Mutations in a minibinder against a Serratia integrase arm-type DNA-binding domain-containing protein

The chemical problem at this site is to cover a helical surface on which aliphatic and aromatic side chains lie among polar and charged ones, burying the first group without stranding the second away from water. The target is an integrase arm-type DNA-binding domain-containing protein from Serratia, possibly a single domain of it, and the binder is a 78-residue helical miniprotein. All structures and binding outcomes here are computed, and none is measured.

Target sequence: MARQTKPLSVKEIESAKPKEEDYVLYDGDGLELLIKSTGSKIWQFRYIRPVTKKRAKKSIGPYPSVTLADARNYRAKSRSLLAKQIDPQEHQQEQLRSSLEAKTNTFQLVAERWWNVKKASVTEDYADDIWRSLERDVFPVIGKVSVTDIKAHTLVQAVQSVQARGALETVR

Starting binder sequence: MKEEREELRRILQKAKDRKEPERLVRTHLSIEDIFKDPVERNPDNESLRSLFRDFSELREIMFEVLREREERERRRRR

Co-folded model of the target and the binder:
């Protein structure tokens, strides 16, 4: 196969002028710079998806906000994933999904799911008493904390809150 | 975990209301029960498994303190 003769230089990128039609400058190994007829210069990464074998293209971002070095780093990371048979775009989407899941899996949300099941196995009055206790004493302390971030000391803090409320409600 | 155990023992020993230990135990058991699903859904999460072991230790301390309080109360009634 023919190989690209030279990687791009910053000078070549800056001197590239728009033409009547869009055209591409190649840096090799899937990295290209799209020169639009409007004058915009957009980095793109072309590759073959590992499982489906279909052609894929990812728009990285505009030059010069995305520098030549930035674009090459993106390519290097993407090619490392491709060598492991991992699709770079799918990998990025999975990373985002996992991050969003951690933010939506707070103690209170897990407790709500638990509550809906628990109601079926106990009396309505007992279920209501448990939930009110959680609302008053536990959720203000740990309700918005992700369940993966809760530690033993966090639990002790929640127990202290139950005790402190009991003391304040006691009448002499 | 040593610090958490000592703090929990201190809290339970200072409880003055006779119903307060029951409320604290019920709250702890509810929290422990709530964590069962996250632990099951995330079997590879070492932090969650470690925390679940800590729940068992804290639960044992709670029952130990409650037994000590009941024994003390029985001696006073004679």

Each variant is made from and compared with the reference, the best design so far. All mutations are in the binder, and every residue numbered above 78 belongs to the target.

The first variant combines I11P and L24D. In the binder's first helix, Ile11 lies against target Gln160 and Gln163 and makes a backbone hydrogen bond to the latter, while Leu24 in the second helix covers Val159 and Val162. The variant is predicted to bind worse and is dropped. The model cannot place it reliably, plausibly because proline distorts the helix or aspartate puts a charge against the valines.

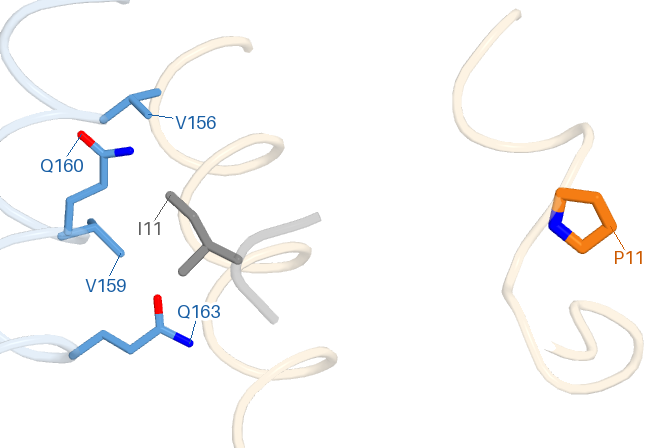
I11P laid onto the reference pose near target Val156, Val159, Gln160 and Gln163, with the old side chain gray, the new one orange and target residues blue. Each close-up shows one of several predicted models, with close polar atoms joined by dashes; the description keeps to bonds found in a majority of the models.

The next variant pairs I11M, at the same contact with the glutamines, with S30W, where the second helix's serine meets only target Trp114. It is predicted to bind much better and becomes the reference. Met11 keeps the isoleucine's contacts and adds Val159, Trp30 spreads across Trp114, Tyr126, Ile130 and Ser133, and binder Glu20 gains a hydrogen bond to Gln163. The indole probably covers nonpolar surface that serine left open, although either mutation may contribute.

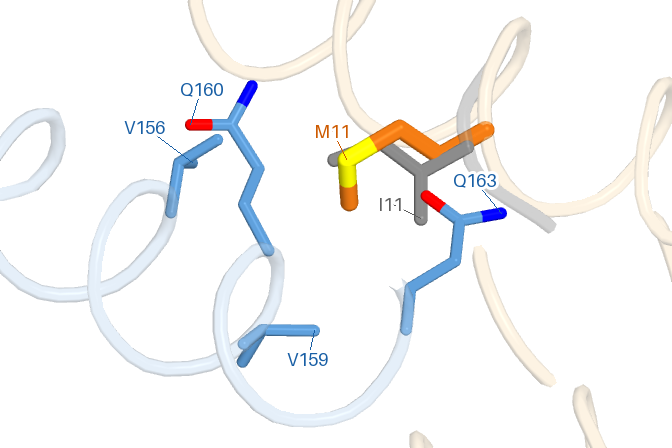
I11M beside target Val156, Val159, Gln160 and Gln163.

M11V and E20L alter both Met11, which spans target Val159, Gln160 and Gln163, and Glu20, the second-helix residue hydrogen bonded to Gln163. Together they are predicted to impair binding, so the reference stands. Val11 touches only Gln163, and Leu20 meets Val162 and Gln163, with neither making a hydrogen bond. Small gains elsewhere, including a salt bridge from binder Arg26 to Asp129, apparently do not offset the thinner coverage of this target helix.

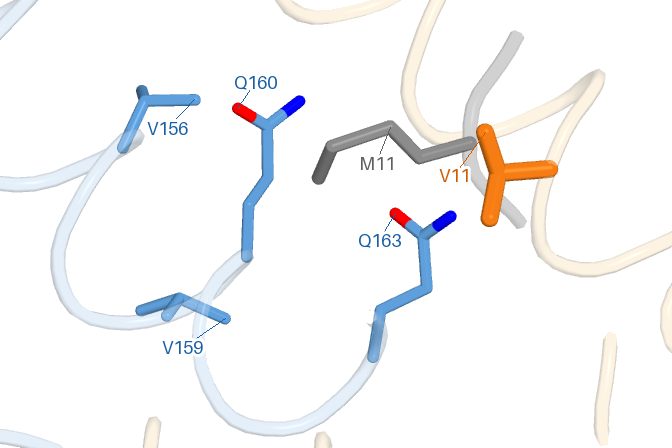
M11V with target Val156, Val159, Gln160 and Gln163.

D17R changes a loop aspartate that grazes target Thr170, and D33L replaces a second-helix aspartate that rests against Trp114 and hydrogen bonds to it. The pair is predicted to bind much worse and is discarded. No dependable binding arrangement emerges. Leucine cannot accept a hydrogen bond from the indole, which is a likely cost, though the charge reversal in the loop may also matter.

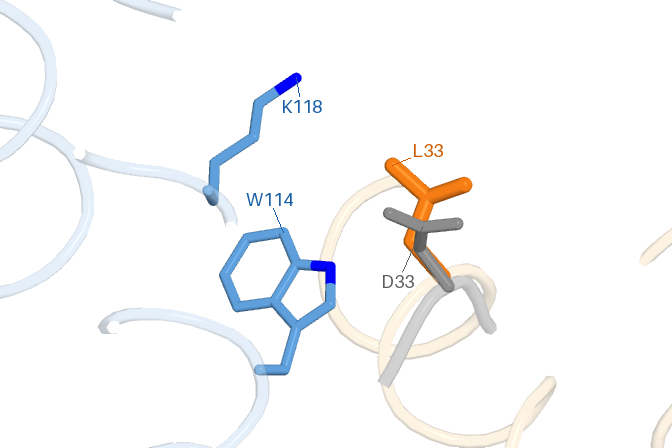
D33L next to target Trp114 and Lys118.

Another variant carries E4I and I34M. Binder Glu4, in the first helix, lies along Ala152, His153 and Val156, and Ile34, in the second, sits among Phe107, Val110, Ala111 and Trp114. Predicted binding is much worse, and neither mutation is kept. Ile4 loses Val156, Met34 trades Val110 for Leu134, and the neighboring binder residues Ile31, Phe35 and Pro38 each give up a contact as others form. Methionine may fit this pocket less well than branched isoleucine, but the effect of E4I cannot be separated.

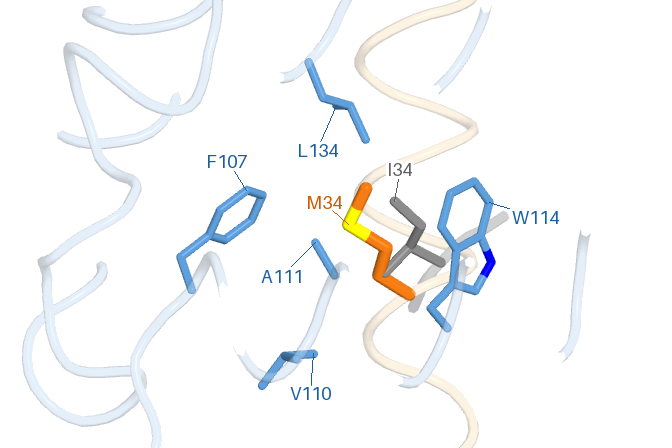
I34M among target Phe107, Val110, Ala111, Trp114 and Leu134.

I31M and F35I lie a turn apart on the second helix, where Ile31 contacts target Phe107 and Val138, and Phe35 contacts Phe107, Val147 and Ile150. This combination is predicted to improve binding and becomes the reference. Met31 retains both partners, while Ile35 keeps only Phe107. In the binder's third helix, Ser47 now reaches Thr148, Leu48 reaches Val147, and Leu51 exchanges Lys151 for Leu155, although Trp30 loses Ser133. Removing the bulky ring may let the third helix settle more closely.

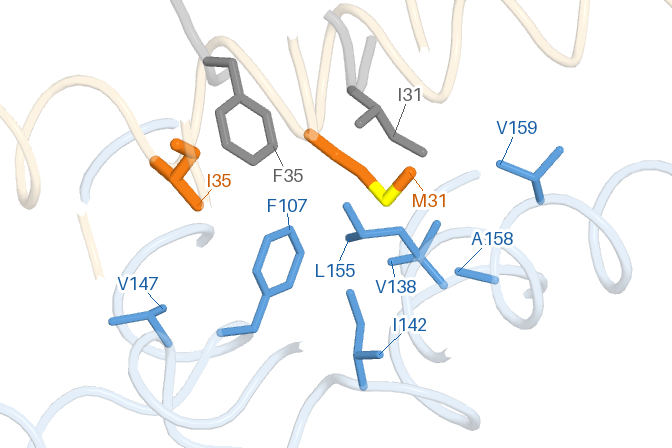
I31M and F35I with target Phe107, Val138, Ile142, Val147, Leu155, Ala158 and Val159.

The following variant introduces I34S and L51F. Binder Ile34 now contacts Phe107, Val110, Ala111, Trp114 and Leu134, and Leu51 lies against Ile150 and Leu155. The result is predicted to bind much worse and is set aside. Its position on the target is uncertain. Serine would leave the hydrophobic pocket largely empty, and phenylalanine could crowd the third helix's contact.

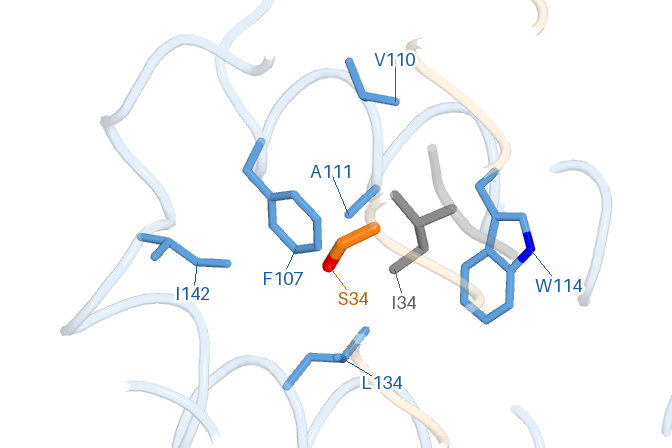
I34S laid onto the reference pose among target Phe107, Val110, Ala111, Trp114, Leu134 and Ile142.

E20Q changes the glutamate hydrogen bonded to target Gln163, and F55M changes a third-helix ring resting on Leu155. Predicted binding is about the same, so the reference is retained. Gln20 only brushes Gln163, Gly166 and Ala167, Met55 still covers Leu155, and binder Ile35 picks up Val147. The hydrogen bond from Glu20 therefore seems dispensable, at least in this combination.

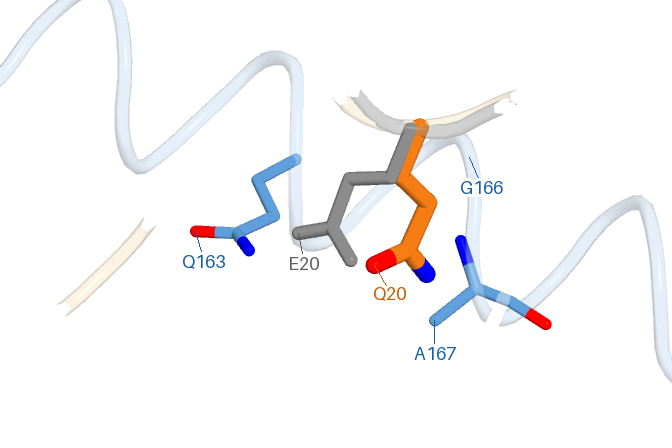
E20Q near target Gln163, Gly166 and Ala167.

I34K replaces the isoleucine in the pocket by target Phe107 and Trp114, and N42Y replaces a loop asparagine in faint contact with Glu101. These mutations are predicted to impair binding severely and are not kept. The model finds no trustworthy placement. Burying lysine's charge among nonpolar side chains is the likelier cause, though Tyr42 is not tested alone.

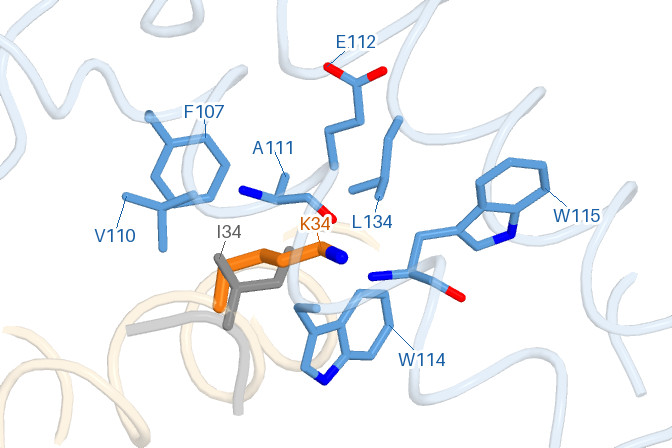
I34K laid onto the reference pose with target Phe107, Val110, Ala111, Glu112, Trp114, Trp115 and Leu134.

E46Q and L58R both fall in the third helix, where Glu46 has no lasting target contact and Leu58 lies against Leu155. The variant is predicted to bind much worse and is dropped. The binder shifts, with Arg58 meeting Ala152 and Val156 while Gln46 remains unengaged. Binder Glu20, Ser47 and Leu51 lose their packing against Gln163, Thr148 and Leu155, respectively. A long, charged side chain probably cannot occupy the leucine's nonpolar seat.

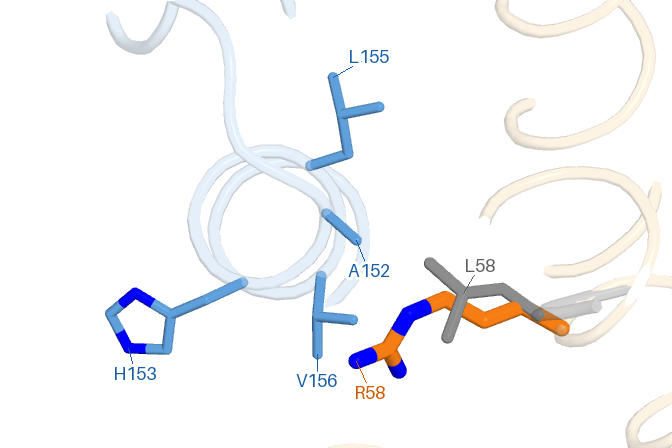
L58R beside target Ala152, His153, Leu155 and Val156.

A15V enlarges a loop alanine that just reaches target Gln163, and E20D shortens the glutamate bonded to that same residue. The pair is predicted to bind worse, leaving the reference in place. Val15 presses against Gln163, Asp20 only skims Gln163 and Gly166, and binder Leu24 loses its contact with Gln163. Since Gln20 also lacks the hydrogen bond and is tolerated, crowding by valine or the shorter reach of aspartate is a more plausible explanation.

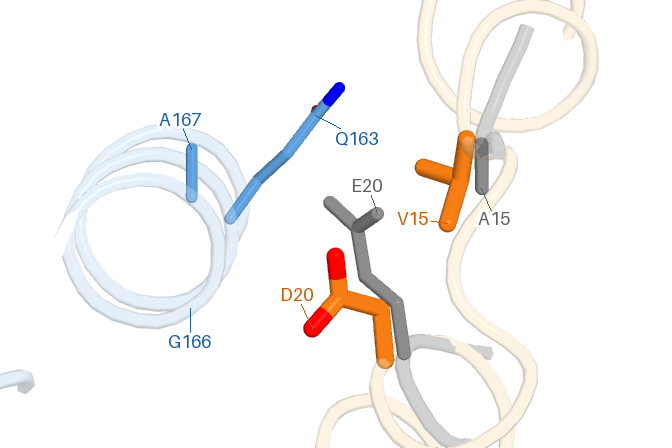
E20D and A15V near target Gln163, Gly166 and Ala167.

In the next variant, R26M changes a second-helix arginine in marginal contact with target Tyr126, and D44H changes a loop aspartate with no consistent partner. Predicted binding is essentially unchanged, and neither is adopted. Met26 is just as marginal and His44 finds no partner, suggesting that these charges contribute little.

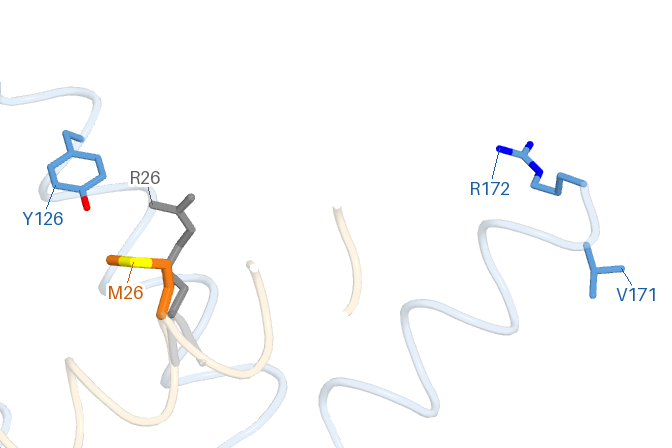
R26M with target Tyr126, Val171 and Arg172.

R23P replaces a second-helix arginine that skirts target Val162, Gly166 and Glu169, while D54L replaces a third-helix aspartate lying against Ala152. This variant is predicted to bind much worse and is discarded. Leu54 adds Leu155 and Pro23 only grazes Val162, but binder Met1 loses Ala152, and Met11 loses both its packing and its backbone hydrogen bond with Gln163. Proline may disturb the second helix and thereby misalign the first, although leucine could also displace the binder.

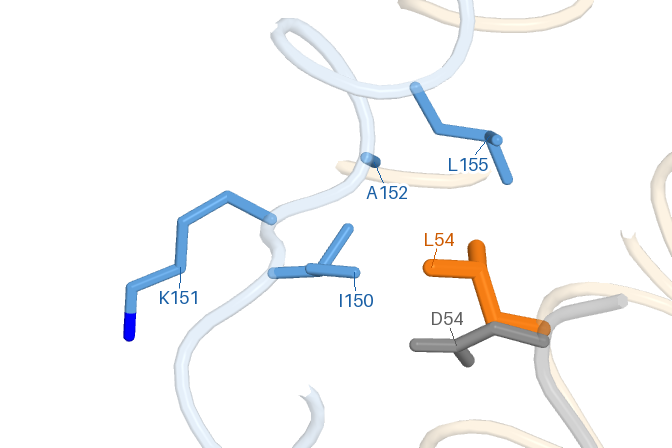
D54L among target Ile150, Lys151, Ala152 and Leu155.

D17N and D44S neutralize two loop aspartates, neither of which holds a target contact in the current reference. The variant is predicted to bind about as well, and the reference stays. Asn17 and Ser44 are likewise unengaged, consistent with loops that tolerate small polar substitutions.

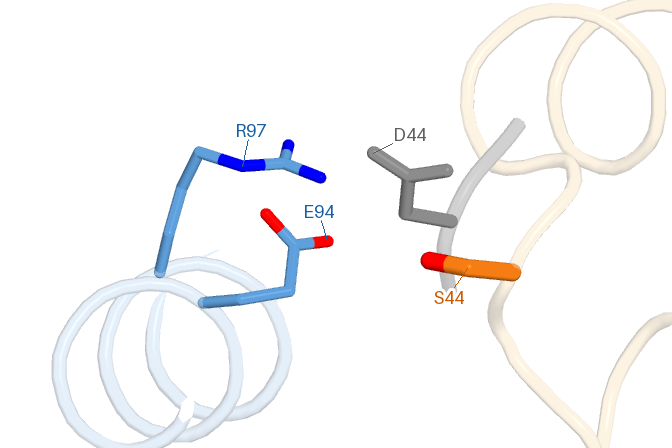
D44S with target Glu94 and Arg97.

L8M and M11V occupy successive turns of the first helix. Leu8 makes only slight contact with target Val159, while Met11 spans Val159, Gln160 and Gln163 and has the backbone hydrogen bond to Gln163. The combination is predicted to improve binding and becomes the reference. Met8 covers Val156 and Val159, and Val11 contacts Gln160 and keeps the hydrogen bond, though binder Met62 loses Val159. M11V was earlier part of a variant predicted to bind worse, so its effect may depend on context: here Met8 appears to take over Val159, and Glu20 is intact.

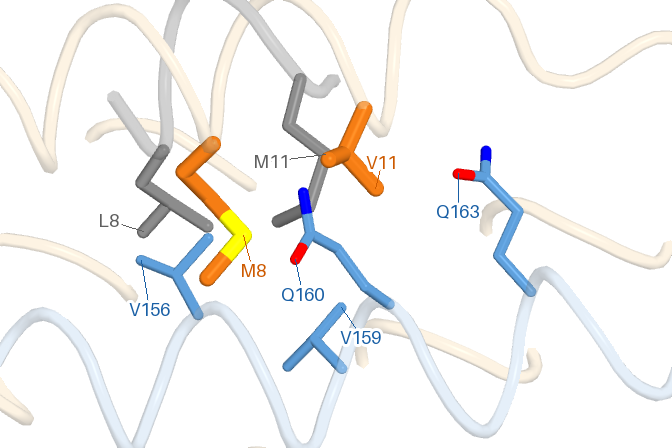
M11V and L8M along target Val156, Val159, Gln160 and Gln163.

R5L changes a first-helix arginine with no stable target contact, and F55M again replaces the ring on target Leu155. No appreciable change in binding is predicted, and the reference is retained. Leu5 stays unengaged and Met55 keeps Leu155, while binder Trp30 and Ile35 add Ser133 and Val147. As before, methionine seems an adequate substitute for the ring.

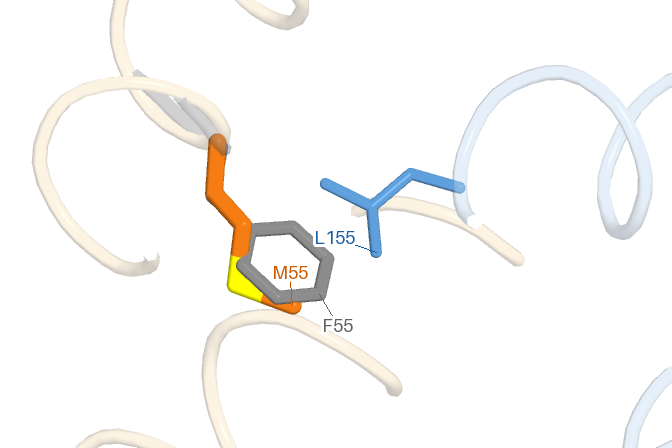
F55M against target Leu155.

The best design overall is the L8M and M11V variant, which differs from the start by L8M, I11V, S30W, I31M and F35I. It is predicted to bind much better than the starting design, and its interface is modelled with confidence.

Final binder sequence: MKEEREEMRRVLQKAKDRKEPERLVRTHLWMEDIIKDPVERNPDNESLRSLFRDFSELREIMFEVLREREERERRRRR

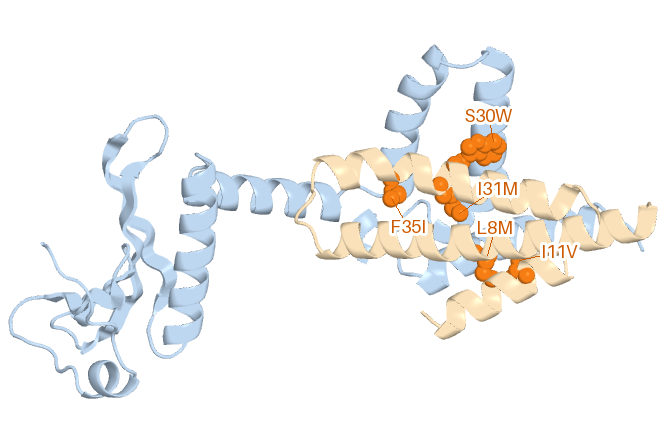
The whole final complex, with the target pale blue, the binder pale orange and side chains that differ from the start as orange spheres.

Because the mutations come in pairs, preferences at single positions remain inferences. The predictions favor a hydrophobic second-helix face, with Ile34 in the pocket formed by target Phe107, Val110, Ala111, Trp114 and Leu134, a large aromatic at binder position 30 over Trp114 and Ile130, and Met31 with Ile35 against Phe107. Binder Asp33 adds a hydrogen bond to Trp114. Target Val156, Val159 and Val162 suit nonpolar cover from binder Met8 and Leu24, with Val11 alongside and its backbone bonded to Gln163. Target Leu155 favors leucines at binder positions 51 and 58 and either phenylalanine or methionine at 55.

Binder position 20 appears to accept glutamate or glutamine, and positions 5, 26 and 44 look permissive. The predictions argue against prolines within the helices, charges at the nonpolar positions 24, 34 and 58, loss of the hydrogen-bond acceptor at 33, and replacing Ile34 even with hydrophobic methionine.